# Side-chain replacements in a nanobody against a DUF1871 protein

The target was a DUF1871 domain-containing protein from Pseudomonadota.

Target sequence: MEENIKLIESLYKRISVILLNEWDPIGVQDFPEAFDEYDSYVAPLYKMLIDKKPLLDIFEYLVWAESEHMGLSTVDRQHTHLVAQKLKDLSG

Starting nanobody, numbered sequentially: QLQLVESGGGLVQAGGSMRLSCAASGTISNYIMGWHRQAPGKQRELVAKIAIRLTDYDDSVKGRFTISRDNTKNTVYLQMNSLKVEDTAVYYCAAKSGRGKHYDYWGQGTQVTVSS

Folding the sequences together gives this model.
């Protein structure tokens, strides 16, 4: 039980780090008071990973988050695909 | 290739207000837009920056300056209130991509002079 909690917390943290350091489509790293801006995406991504969703699902979720949720006019799909792959790789 | 053109600078008395505009040649929603200033003999310093929904300010201007954007006009504004003589500088509009490390696009600058 304690080991499973640590695994969950570790995966949540690893997702959060990738979102802030690798994904970061709006430049949150430049706004230290807003480092939690991507926290709302962590739980949905965690669920996709534990449910073994394919790379395409993760990729499309990130594209949706950039274009529809954040409202960005363009999406760097090549970069977002690389981020989706990094996230997918967390599920082993 | 993004081009930036500042306007709105001039002479103003201390305590007064001034609004700067920065017109962009293309869509700015994906950029962090910044206002920088350079006083004579000093290094250029960031004054305010705006991402699509986030703002940040240098401590010297907090509460006095407001950065805003109108994405439909591809324009960024700097409203400067309670101006002080030490705000005298050339003000530059700049843009960088959200993941960029440097501001890659710069305007020509507009002079703001605050008289006592």

Every structure and every verdict on binding here came from computation, with no experimental measurement behind it.

## Round 1: I52→Q and D56→L

The variant with I52→Q and D56→L had lower predicted affinity than the incumbent, the best design so far, which here was the starting nanobody. In the binder's CDR2 loop, I52 had rested against target I26, G71 and L72, and D56 against target F31. The variant could not be placed on the target with confidence, so its contacts were unknown. A polar glutamine may have suited that nonpolar patch poorly, but the pair did not separate the two effects. Neither replacement was kept.

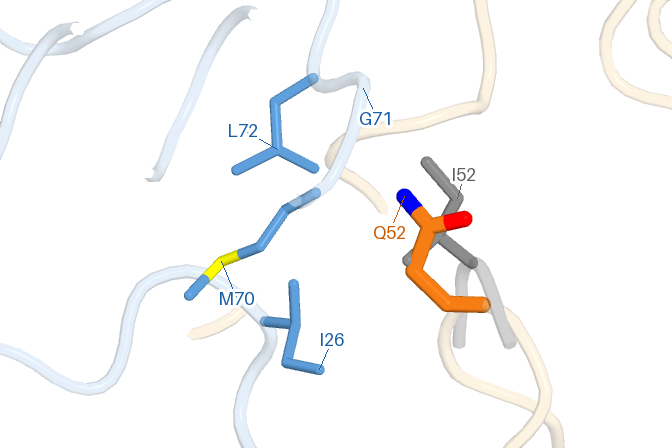
Binder I52→Q, with the old side chain in gray, the new one in orange, and target I26, M70, G71 and L72 in blue. These views use one predicted model apiece and draw its polar contacts as dashes; the text follows the consensus of the predictions, so the two can differ.

## Round 2: R53→K and R99→T

Once R53→K and R99→T were made, the modelled interaction was severely undermined. Binder R53 had formed a salt bridge with target E37, while R99, in CDR3, had hydrogen-bonded to the backbone of target W23 and to target H79, against which it also lay. No reliable pose emerged. Lysine retained a positive charge, whereas threonine gave up both charge and reach, making R99→T the likelier cause. Both were discarded.

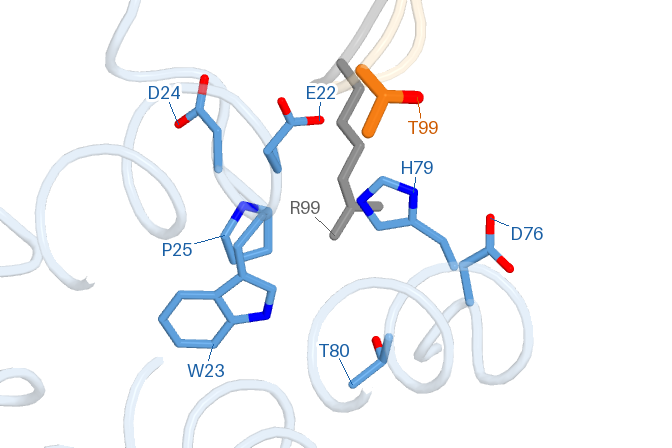
Binder R99→T near target W23, D24, D76 and H79.

## Round 3: D56→L

For D56→L alone, the predicted consequence for complex formation was a loss. Binder D56 had touched target F31, and the leucine variant gave no dependable structure. Leucine would ordinarily be a reasonable neighbor for an aromatic ring, so the contacts did not explain the result. It did show that the loss in round 1 could not simply be assigned to glutamine. The aspartate stayed.

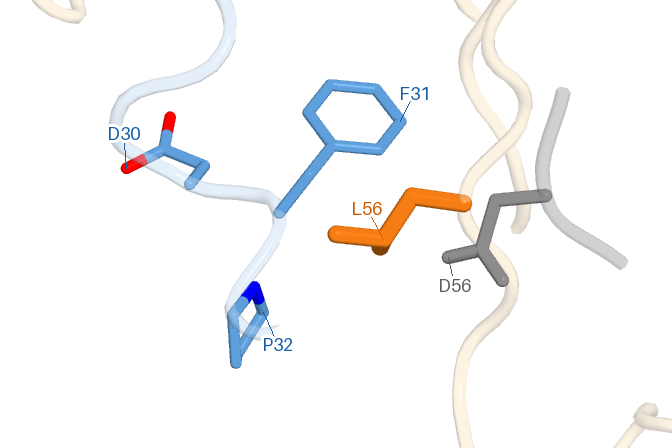
Binder D56→L beside target D30, F31 and P32.

## Round 4: N30→G and K96→S

As for N30→G and K96→S, the nanobody ended up binding far worse in the prediction. Binder N30, in CDR1, had lain against target L72 and hydrogen-bonded to the backbones and side chains of target S73 and T74. Binder K96 had made a salt bridge with target D30. Glycine lacked the amide and serine the charge, so either could have accounted for the loss, although no trustworthy pose was available to check. The incumbent stood.

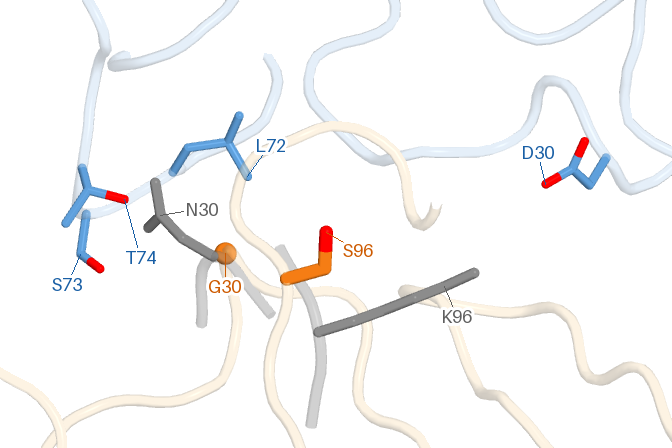
Binder N30→G and K96→S with target D30, L72, S73 and T74.

## Round 5: N30→H and A51→M

The variant carrying N30→H and A51→M had much lower computed affinity than the incumbent, and its placement was uncertain. Histidine offered hydrogen-bonding groups, but its ring may not have matched asparagine's geometry against target S73 and T74. Methionine, meanwhile, added length where binder A51 had met target F31. The two effects could not be disentangled, and the pair was dropped.

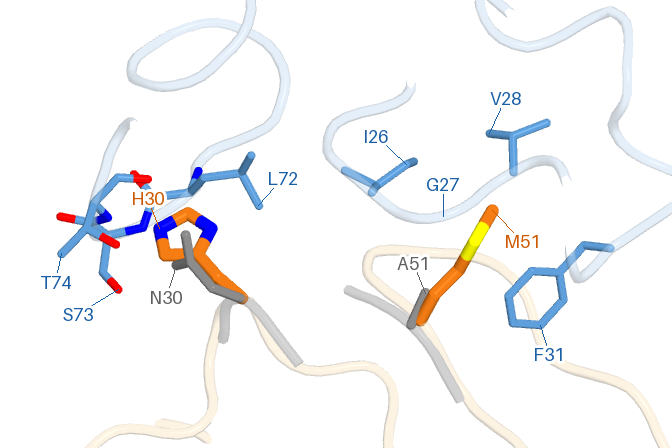
Binder N30→H and A51→M, laid onto the earlier design's pose, with target F31, L72, S73 and T74.

## Round 6: T55→I and R99→H

With T55→I and R99→H in place, the predicted interaction was greatly weakened. Binder T55 had only grazed target F31, so it had little direct contact to lose. Histidine, shorter than arginine and mostly uncharged, probably could not span target W23 and H79 as R99 had. This remained an inference, since the complex was not confidently modelled. Neither replacement went forward.

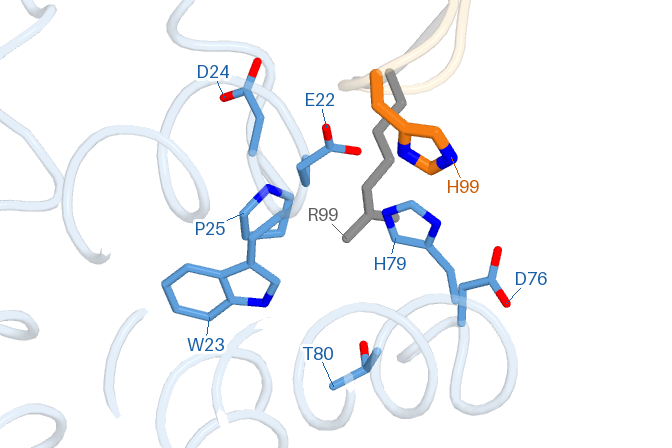
Binder R99→H near target W23, P25, D76 and H79.

## Round 7: I52→R

I52→R brought a loss in predicted complex formation and was rejected. It put a long, charged side chain where isoleucine had met target I26, G71 and L72. No credible pose showed where the arginine went, but the cost of stripping water from a charge beside nonpolar residues offered a plausible reason. Unlike round 1, this round isolated binder position 52.

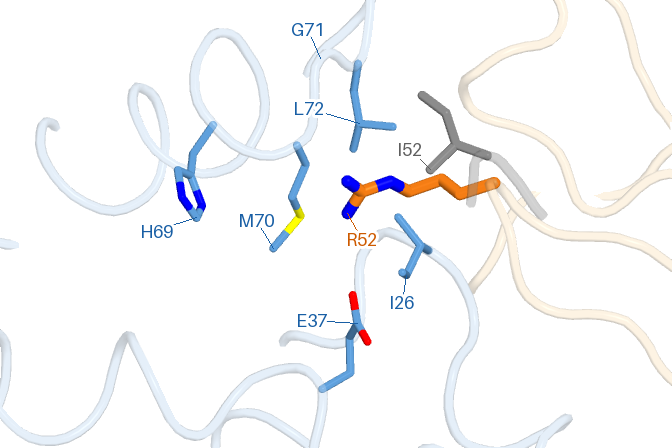
Binder I52→R among target I26, E37, M70, G71 and L72.

## Round 8: T55→D and R99→V

As for T55→D and R99→V, the binder was predicted to bind far worse, and it had no well-defined pose. Aspartate introduced a charge at the fringe of target F31. Valine had no side-chain donor to take over arginine's hydrogen bonds to target W23 and H79. Since different replacements at binder position 55 had now accompanied similarly large losses, the missing arginine was the simpler explanation. The incumbent was unchanged.

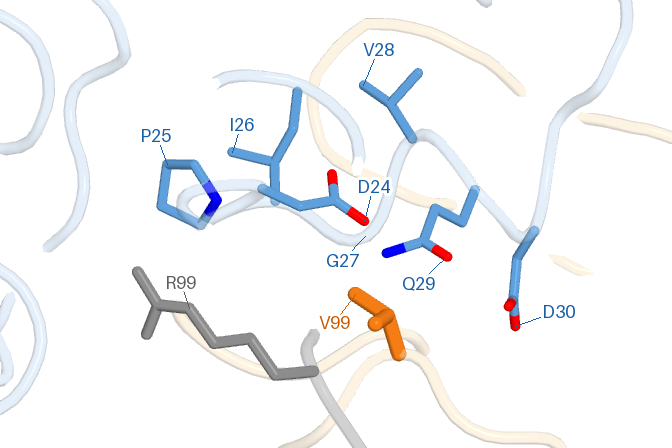
Binder R99→V, laid onto the earlier design's pose, with target residues D24 through D30.

## Round 9: L54→V and R99→L

The L54→V and R99→L variant had far lower predicted affinity and was set aside. Binder L54 had nestled against target V28, F31 and A34, which the shorter valine may have reached less well. Leucine at position 99 preserved some of arginine's hydrocarbon bulk but none of its side-chain hydrogen bonding. Without a reliable structure, neither explanation could be confirmed.

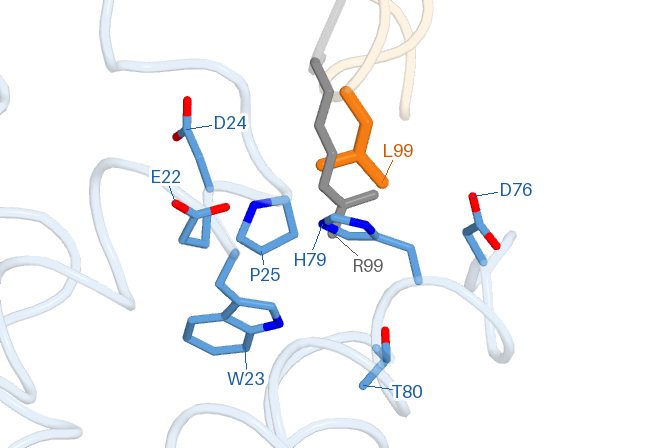
Binder R99→L near target E22, W23, D76 and H79.

## Round 10: A51→F

Once A51→F was made, the modelled interaction was preserved at about the incumbent's level. Alanine had touched only target F31, while phenylalanine also reached target I26, V28, A34 and E37.

The pose shifted as well. Binder N30 left target L72 to lie against target M70 and hydrogen-bond to its backbone, binder Y31 took up contact with L72, and binder S29 lost its hydrogen bonds to target S73. Gains around the new ring may thus have been offset elsewhere. With no net advantage to the variant, A51 was retained.

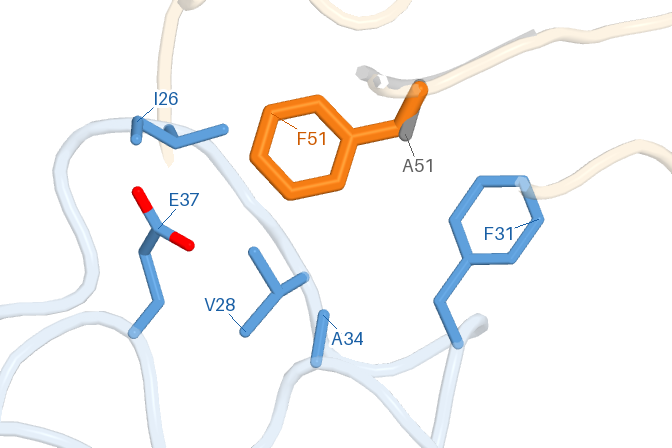
Binder A51→F, with the old binder laid onto the new pose, among target I26, V28, F31, A34 and E37.

## Round 11: T27→D and G98→P

The consequence of T27→D and G98→P was a predicted gain in complex formation. Binder T27 had only brushed target S73, whereas D27 hydrogen-bonded to it. Binder G98 had skimmed target D24 through G27, whereas P98 settled against P25 and I26. Binder S29 lost its bond to the backbone of target S73.

Proline supplied nonpolar surface and may have stiffened CDR3 next to R99, while aspartate was a good acceptor for a serine hydroxyl. Either or both could have helped, and both entered the new incumbent.

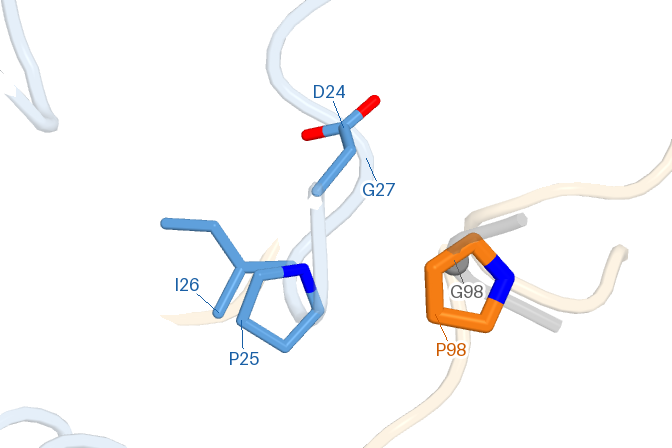
Binder G98→P beside target D24, P25, I26 and G27.

## Round 12: I52→F and L54→K

As for I52→F and L54→K, the binder ended up with much poorer expected binding. In the incumbent, I52 touched target I26 and L72, but F52 kept only I26. K54 retained contact with target F31 and A34 and gained a salt bridge with E37, but lost V28. Elsewhere, binder N30 lost a hydrogen bond to target S73, and binder I32 came away from target D30 and F31. The new salt bridge apparently did not repay the disrupted packing, and the pair was discarded.

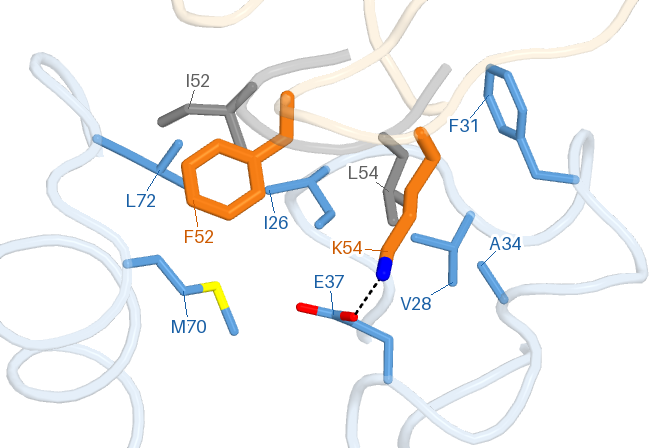
Binder L54→K and I52→F with target I26, V28, F31, A34, E37 and L72.

## Round 13: S29→I

The S29→I variant had far higher predicted affinity than the incumbent. Serine had hydrogen-bonded to target S73, and isoleucine packed against that residue instead. A hydrogen bond that competes with water can be worth little, so covering the surface with a larger, branched side chain may have been the better trade. This modest change in contacts did not fully explain so large a gain, but the replacement was made alone and earned the credit. I29 joined D27 and P98 in the incumbent.

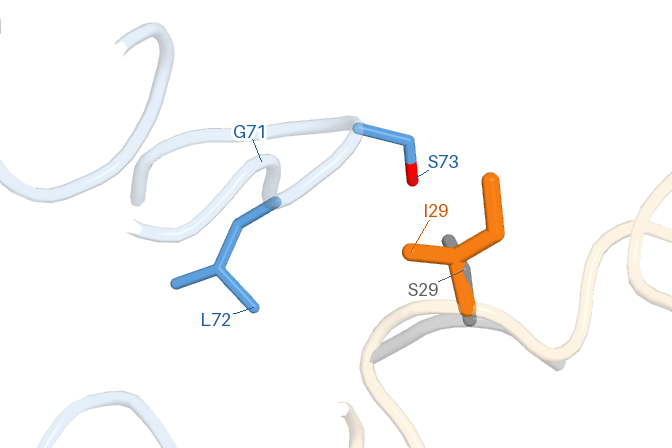
Binder S29→I beside target G71, L72 and S73.

## Round 14: N30→L and P98→Y

After N30→L and P98→Y, the computed interaction was badly undermined, and no convincing pose remained. Leucine was close to asparagine in size but could not supply its side-chain hydrogen bonds to target S73 and T74. Tyrosine exchanged proline's compact, constraining ring for a bulky one near target P25 and I26. Either change could have been costly, and neither was kept.

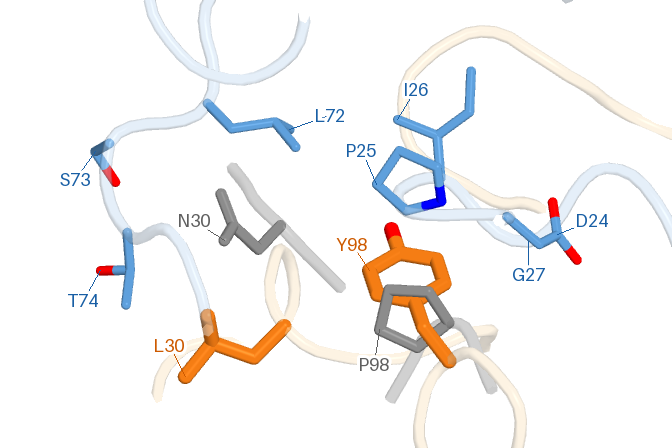
Binder P98→Y and N30→L with target P25, I26, L72, S73 and T74.

## Round 15: L54→F and D56→Y

L54→F and D56→Y together produced a loss in modelled complex formation. F54 kept leucine's contacts with target V28, F31 and A34 and added I26 and E37. Y56 still lay against target F31, and binder K49 gained a salt bridge with target D30. These added contacts did not account for the decline, though crowding by the larger rings or removal of the aspartate might have. The incumbent held.

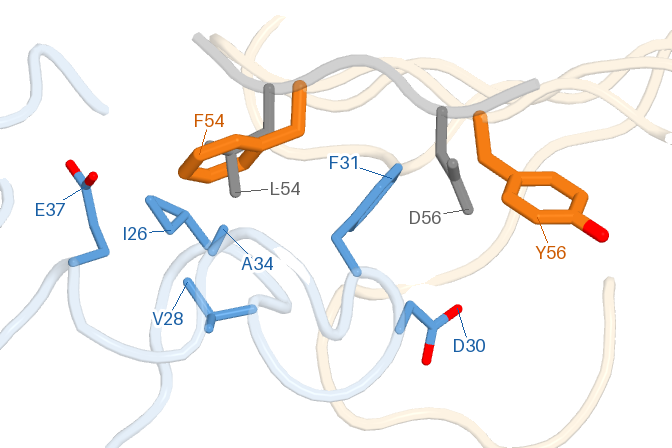
Binder L54→F and D56→Y among target I26, V28, D30, F31, A34 and E37.

## Round 16: L54→F and D56→N

As for L54→F with D56→N, the binder was predicted to bind worse than the incumbent. F54 reached the same target residues as in round 15, N56 stayed against target F31, and binder R99 gained a salt bridge with target D76. Because asparagine was about the size of aspartate, bulk at position 56 could not explain both rounds. The shared phenylalanine and the missing negative charge both remained candidates. The pair was not adopted.

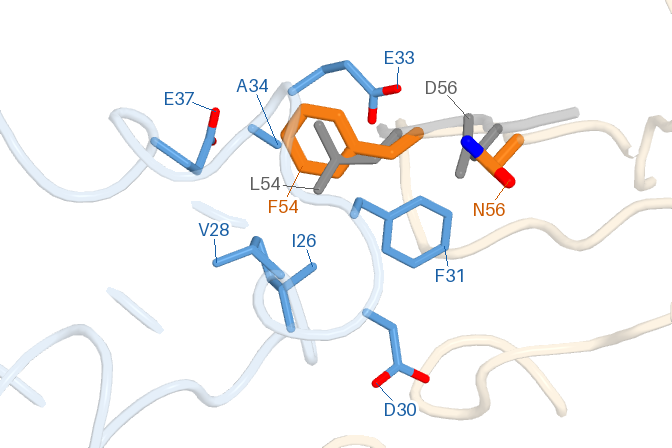
Binder L54→F and D56→N among target I26, V28, F31, E33, A34 and E37.

## Round 17: N30→Y and R99→N

The variant with N30→Y and R99→N had much lower predicted affinity and could not be positioned reliably. Both new side chains were able to hydrogen-bond, but tyrosine was probably too large for asparagine's place at target S73 and T74, and asparagine too short for arginine's reach to target W23 and H79. Neither was carried forward.

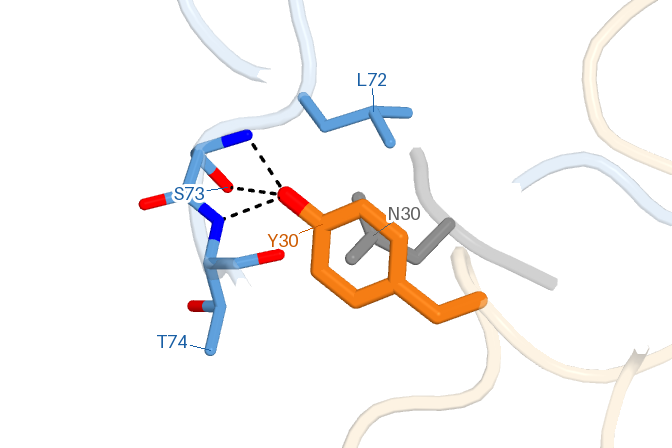
Binder N30→Y beside target L72, S73 and T74.

## The final design: T27→D, S29→I and G98→P

The best design overall was the incumbent from round 13. It was predicted to bind far better than the starting nanobody, with moderate confidence in the modelled interface.

Final sequence: QLQLVESGGGLVQAGGSMRLSCAASGDIINYIMGWHRQAPGKQRELVAKIAIRLTDYDDSVKGRFTISRDNTKNTVYLQMNSLKVEDTAVYYCAAKSPRGKHYDYWGQGTQVTVSS

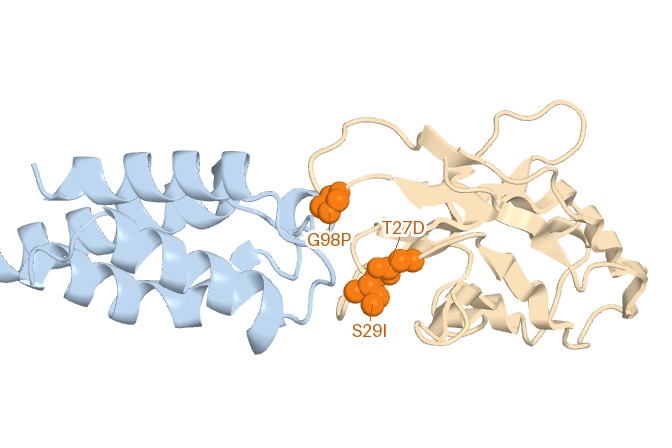
The whole final complex, with the target in pale blue, the binder in pale orange and the side chains that differ from the start as orange spheres.

## What the predictions favored

Along the target's L72–T74 loop, the predictions favored a hydrogen-bond acceptor at binder position 27 (aspartate), a branched nonpolar residue at 29 (isoleucine) and a compact amide at 30 (asparagine). In CDR3, they favored P98 against target P25 and I26, and the long donor R99 reaching target W23 and H79. Of the gains, only that of I29 was isolated. Every variant lacking N30 or R99 fared far worse, although each also carried another replacement.

Around target I26, V28 and F31, the favored design used aliphatic side chains at binder I32, A51, I52 and L54, with K49 and D56 also against F31. Binder R53 and K96 supplied positive charges for target E37 and D30, respectively, though neither was tested alone.

The predictions argued against arginine at binder position 52 and leucine at 56 and, less directly, against the other departures tried from I52, L54 and D56. Aromatic bulk in CDR2 was at best neutral, and extra contacts or salt bridges did not by themselves mean stronger predicted binding.